# Side-chain swaps in a nanobody against an Amylolactobacillus acetyltransferase

The target was an acetyltransferase from Amylolactobacillus, possibly one domain of the full protein.

Target sequence: MNITWHIKPFNKLSTMELFGLVRLRIAVFVTEQQITEPELDDQDLESYHVFGTDETGRVVGVARFFFEDSKLLVGRVAVDQSLRHAHIGSRMLIAIEDYVREHNLAETIYLHAQLYIKDFYLSLGYEPIGDIFLEADIKHIMMAKKLN

Starting nanobody (VHH, 126 residues): QVQLQESGGGLVAAGGSLRLSCAASGNNFRPRRMGWYRQAPGKERELVASIFFAGLEIYADSVKGRFTISRDNAKNTVYLAMASLKPEDTAVYYCAANTRSRDYSDLYSPEGFDYWGQGTQVTVSS

The site on the target combined acidic residues (D42, E46, E68, D69), hydrophobic ones (F10, L45, Y48, F67, L105) and polar N11, Q43 and S70. The nanobody met it with all three binding loops, CDR1 to CDR3. Every structure and outcome here was computed, and nothing was measured.

Each variant was made from the working design, the best nanobody so far, and compared with it. Swaps carried forward only where stated.

## 1. S101K

In CDR3, S101 hydrogen-bonded to target E68 through both backbone and side chain. The lysine variant came out behind in the prediction and could not be placed reliably. Although its charge suited the acidic surface, lysine may have been too long for this position.

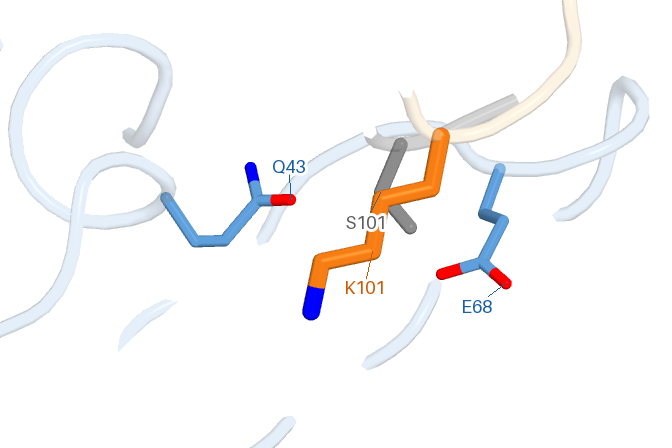
S101K beside target Q43 and E68, with the old side chain gray, the new one orange and target residues blue. Only one of the repeated predictions is pictured each time, with dashes for its possible hydrogen bonds; a bond that most other predictions lack is treated as absent in the text.

## 2. D103R and Y104N

In CDR3, D103 had no stable contact, while Y104 rested against target D42. The pair was predicted to be beneficial and entered the working design. Neither new residue held a steady contact, and binder R32 lost its hydrogen bond to target Q43. The contacts did not explain the gain, though trading negative charge for positive plausibly suited the acidic site.

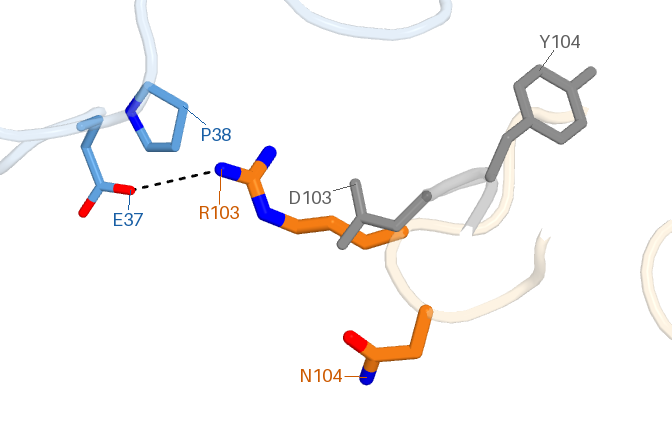
D103R and Y104N near target E37 and P38, with the old binder laid onto the new pose.

## 3. F29L, L56Y and S101Y

Binder F29 grazed target S70, L56 in CDR2 lay against target F10, N11 and L45, and S101 bonded to target E68. This variant came out behind in the prediction. L29 stayed marginal, and Y56 kept target F10 and L45. Y101 reached target Q43 but lost the side-chain bond to E68, one possible cost.

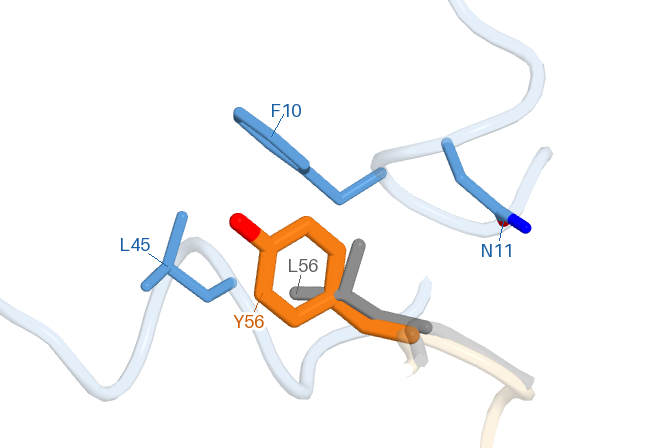
L56Y with target F10, N11 and L45.

## 4. G55A, L56P and S105Y

The backbone of binder G55 hydrogen-bonded to target N11, L56 covered target F10, N11 and L45, and S105 brushed target D42. Together the swaps were predicted to be deleterious. A55 met target E46 but lost the backbone bond, P56 retained only target N11, and Y105 skimmed target E46. Removing glycine and adding proline may have constrained CDR2 unfavorably.

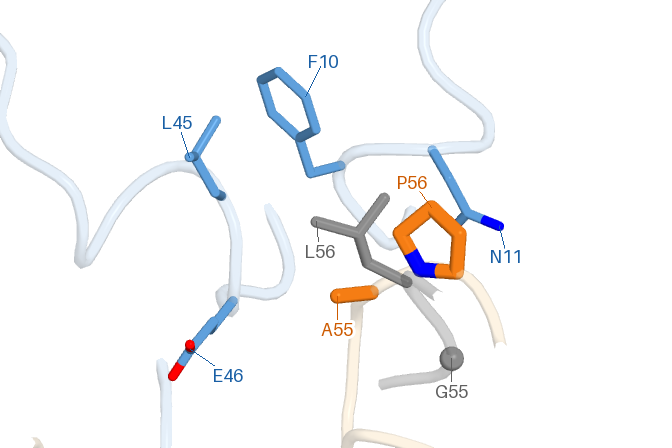
G55A and L56P with target F10, N11, L45 and E46.

## 5. F52L and R103T

F52 in CDR2 leaned on target E46, while binder R103 had no regular partner. The prediction put this variant behind. L52 touched target L45 and E46, but binder A54 and L56 lost target Y48 and L45, respectively. T103 remained unengaged. Either the rearranged CDR2 packing or the lost positive charge could have been responsible.

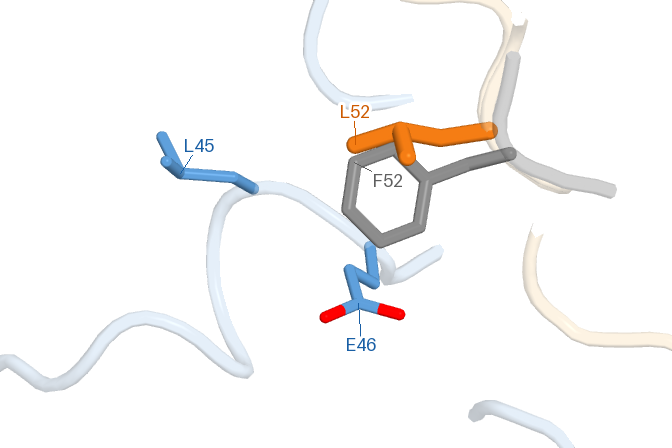
F52L beside target L45 and E46.

## 6. R30W and L56W

R30 in CDR1 lay against target F67 and S70, hydrogen-bonding to S70 and the target L105 backbone. Binder L56 contacted target F10, N11 and L45. The two tryptophans came out far behind in the prediction. W30 lost the bond to target L105, and W56 only grazed target N11 and L45, suggesting that the bulky rings fitted poorly.

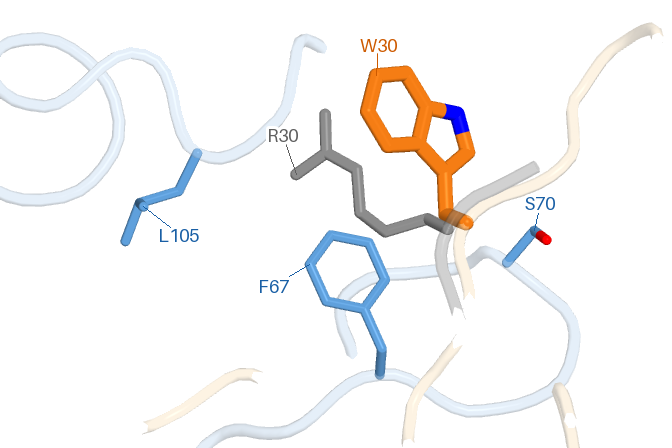
R30W with target F67, S70 and L105.

## 7. L56Y

Binder L56, still against target F10, N11 and L45, was now swapped alone. Tyrosine was predicted to be beneficial and joined the working design. It kept target F10 and L45, while binder T99 gained packing against target D69. Its ring may have covered the hydrophobic patch better than leucine, without tryptophan's bulk. This pointed to F29L or S101Y as the liability in variant 3.

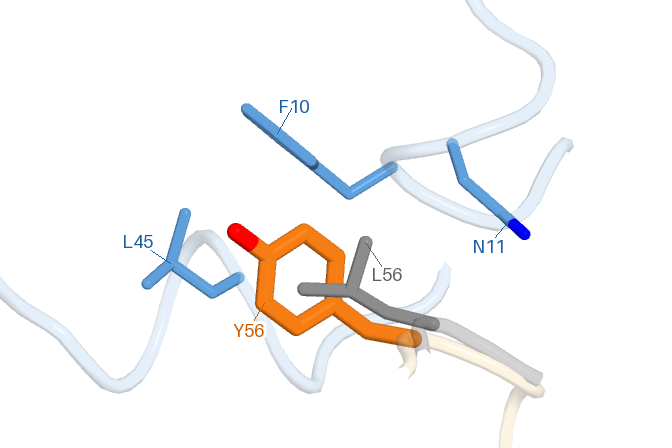
L56Y beside target F10, N11 and L45.

## 8. F53L and Y56R

In CDR2, F53 sat against target Y48, F67 and L105, and Y56 against target F10 and L45. Replacing both was predicted to be strongly deleterious. No dependable binding arrangement emerged, probably because two hydrophobic patches lost their aromatic partners at once.

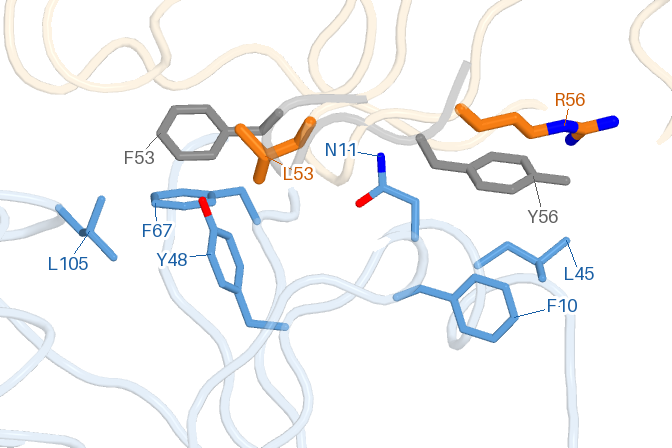
F53L and Y56R with target F10, L45, Y48, F67 and L105.

## 9. R30K, R32N and G112Q

Binder R30 engaged target F67, S70 and L105. R32 formed a salt bridge with target E46 and touched target F67, while G112 in CDR3 had no lasting contact. The variant came out ahead in the prediction and became the working design.

K30 preserved arginine's contacts, N32 hydrogen-bonded to target E46, and Q112 stayed free. Binder R100 gained a salt bridge to target E68 as S101 lost its bonds there, and binder T99 added a hydrogen bond to target D69. The shorter CDR1 side chains may have let CDR3 settle differently.

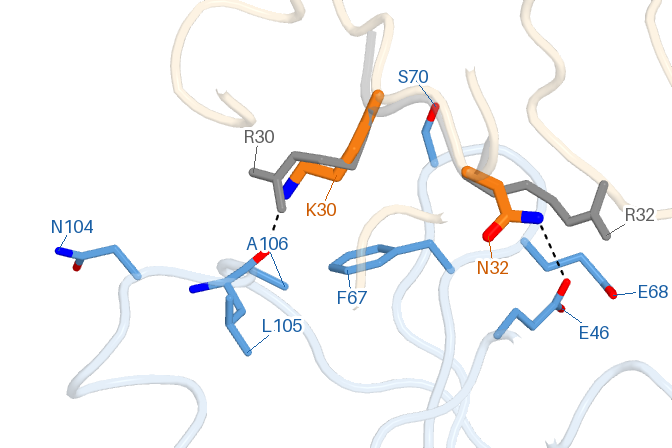
R30K and R32N with target E46, F67, E68, S70 and L105.

## 10. N98A

N98 in CDR3 had no steady contact with the target. Alanine was predicted to be neutral and was not kept. It found no partner either. Binder N32 gained target F67 and S101 gained target Q43 and F66, while T99 lost a bond to target D69 and R100 lost target E68. These shifts may have cancelled out.

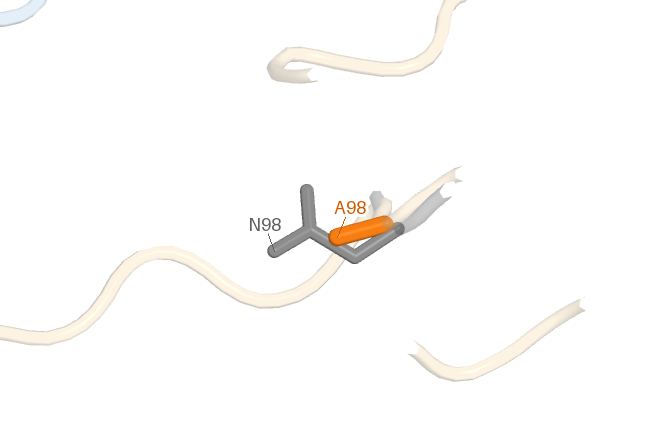
N98A, with no target residue close enough to draw.

## 11. F52M, G55N and R100K

Binder F52 touched target E46, G55 bonded to target N11, and R100 formed salt bridges with target E68 and D69. In the prediction, this variant fell far behind. M52 contacted target L45 and E46, but N55 and K100 only skimmed the former partners. Losing the backbone bond and salt bridges probably mattered, as lysine spans two carboxylates less readily than arginine.

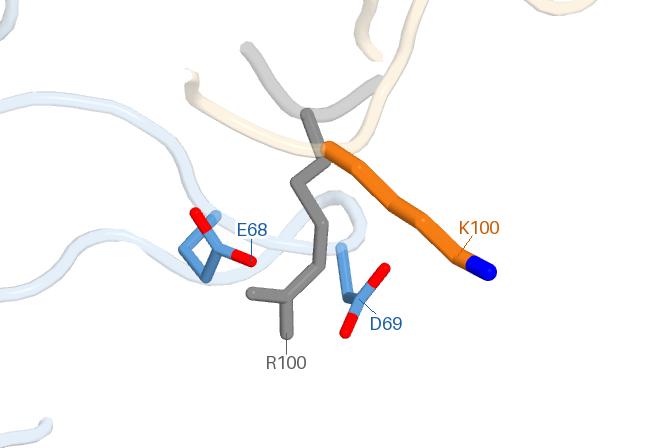
R100K beside target E68 and D69.

## 12. G55A and R103Q

Binder G55 bonded to target N11, and R103 by now formed a salt bridge with target E68. The swaps were predicted to be strongly deleterious. Both interactions disappeared, although Q103 hydrogen-bonded to the target D42 backbone. Every replacement of G55 had lost the N11 bond, suggesting a backbone shape that favored glycine, but the lost charge may also have contributed.

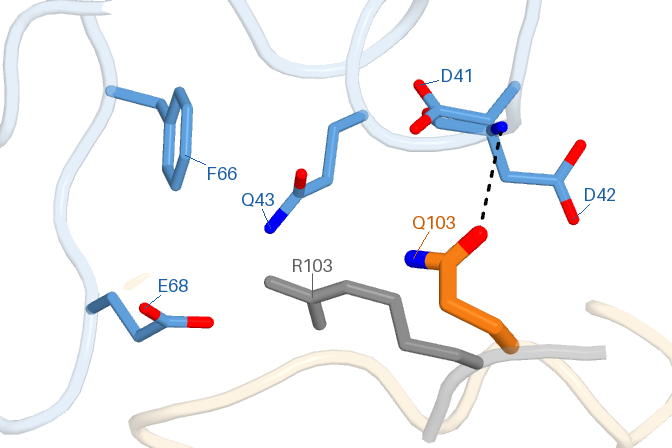
R103Q with target D41, D42, Q43, F66 and E68.

## 13. F29W, A54I and L107G

Binder F29 brushed target S70, A54 touched target Y48, and L107 in CDR3 rested on target D42. The combination came out far behind in the prediction. W29 remained peripheral and G107 lost contact, while I54 spread across target P9, F10, E46, S47 and Y48. That bulk may have displaced CDR2, since binder G55 lost its bond to target N11.

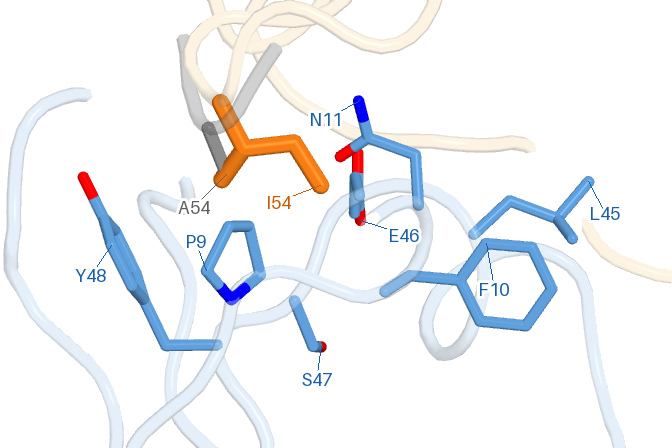
A54I with target P9, F10, E46, S47 and Y48.

## 14. N32Y, T99G and R103G

Binder N32 and T99 hydrogen-bonded to target E46 and D69, respectively, and R103 paired with target E68. The predicted effect was strongly deleterious, leaving the nanobody's placement uncertain. Tyrosine may have crowded CDR1, or the glycines may have loosened CDR3 while removing its polar side chains.

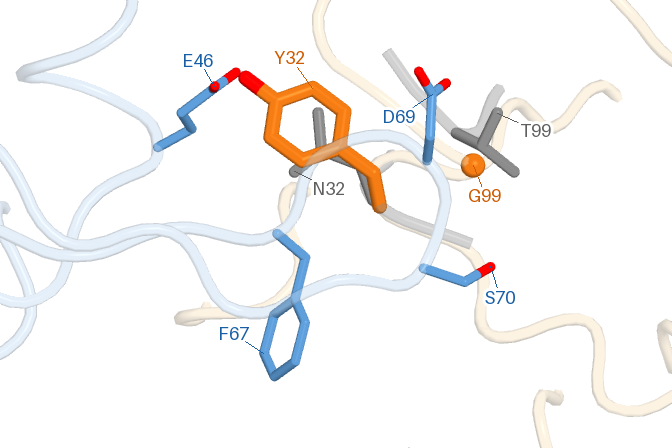
N32Y and T99G near target E46, F67, D69 and S70, with the variant laid onto the earlier pose.

## 15. N32Y, R103G and Q112A

Binder N32 and R103 engaged target E46 and E68, respectively, while Q112 had no stable partner. This variant also came out far behind in the prediction, without a trustworthy placement. The swaps shared with variant 14, N32Y and R103G, were the likely causes, though neither was isolated.

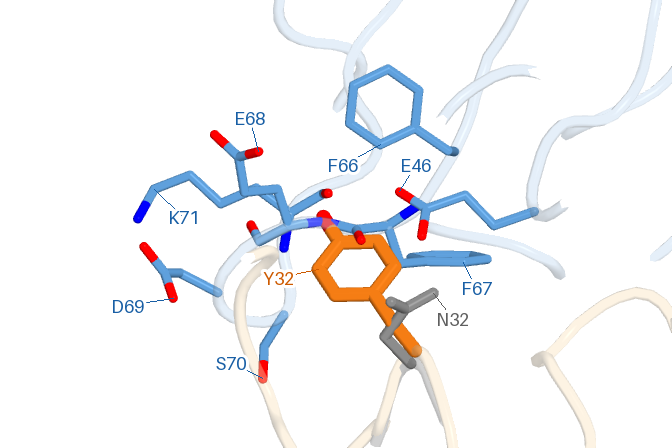
N32Y near target E46, F67 and E68, with the variant laid onto the earlier pose.

## 16. K30R, S101A and L107P

Binder K30 engaged target F67, S70 and L105, S101 now hydrogen-bonded to target E46, and L107 touched target D42. These swaps were predicted to be strongly deleterious. R30 kept lysine's contacts, but A101 lost the hydrogen bond, P107 disengaged, and binder R103 lost its salt bridge to target E68. The damage therefore seemed to lie in CDR3.

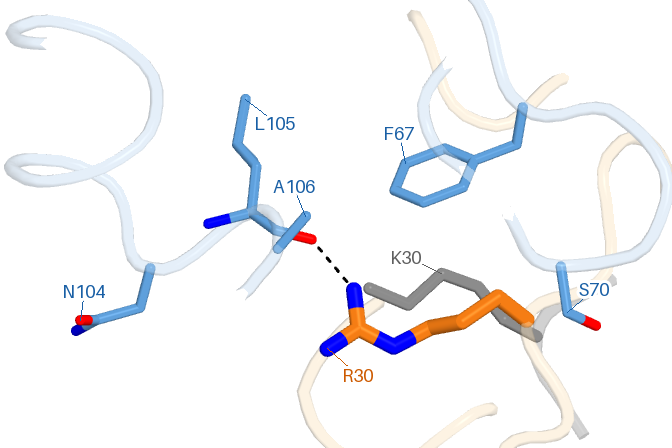
K30R with target F67, S70 and L105.

## 17. N98A, T99I and S105G

Binder N98 had no steady partner, T99 bonded to target D69 through backbone and side chain, and S105 grazed target D42. The prediction placed this variant ahead, making it the working design. I99 kept the backbone bond, while A98 and G105 added no contacts. As in variant 10, binder N32 gained target F67 and S101 gained target Q43 and F66, while R100 lost its hold on target E68. Since N98A alone had been neutral, the gain probably required T99I or S105G, perhaps through loop shape.

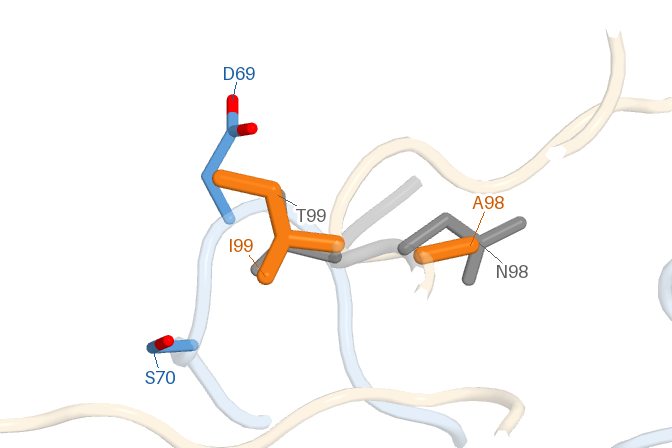
T99I and N98A near target D69 and S70.

## 18. R103L and G105S

Binder R103 now lay against target D41 and Q43, shared a backbone bond with target D42 and formed a salt bridge with target E135, despite nearby target R76. Binder G105 brushed target D42. The pair came out behind in the prediction. L103 contacted target D41 to Q43 without the polar bonds, a likely cost, and binder S105 had no stable contact.

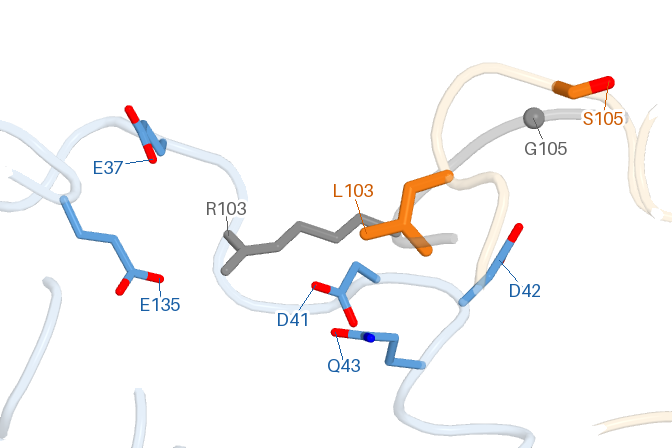
R103L and G105S with target E37, D41, D42, Q43 and E135.

## The final design and what the predictions favor

Variant 17 was the best overall, carrying R30K, R32N, L56Y, N98A, T99I, D103R, Y104N, S105G and G112Q. It came out far ahead of the start in the prediction, with a confidently modelled interface.

Final sequence: QVQLQESGGGLVAAGGSLRLSCAASGNNFKPNRMGWYRQAPGKERELVASIFFAGYEIYADSVKGRFTISRDNAKNTVYLAMASLKPEDTAVYYCAAAIRSRRNGDLYSPEQFDYWGQGTQVTVSS

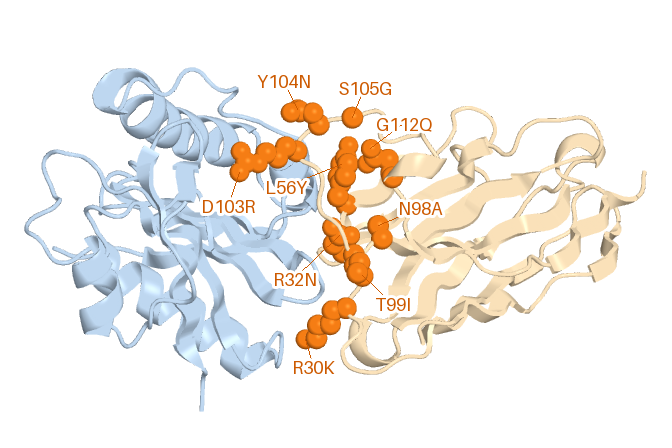
The final complex, with the target pale blue, the binder pale orange and side chains that differ from the start as orange spheres.

In CDR2, the predictions favored aromatics on hydrophobic patches: F53 against target Y48, F67 and L105, and Y56 against target F10 and L45. Only L56Y showed a predicted benefit in isolation. F52 against target E46, small A54 and flexible G55 completed the loop.

Elsewhere they favored polar partners. In CDR1, N28 and K30 held target S70, and compact N32 bonded to target E46. In CDR3, the backbone at 99 paired with target D69, small S101 bonded to target Q43, E46 and E68, and positive R103 reached target E135.

The predictions argued against lysine at binder position 101 and, less certainly because the swaps came in groups, against bulk at 32 or 54, replacing G55, removing the charge at 103, and proline, tryptophan or arginine at 56.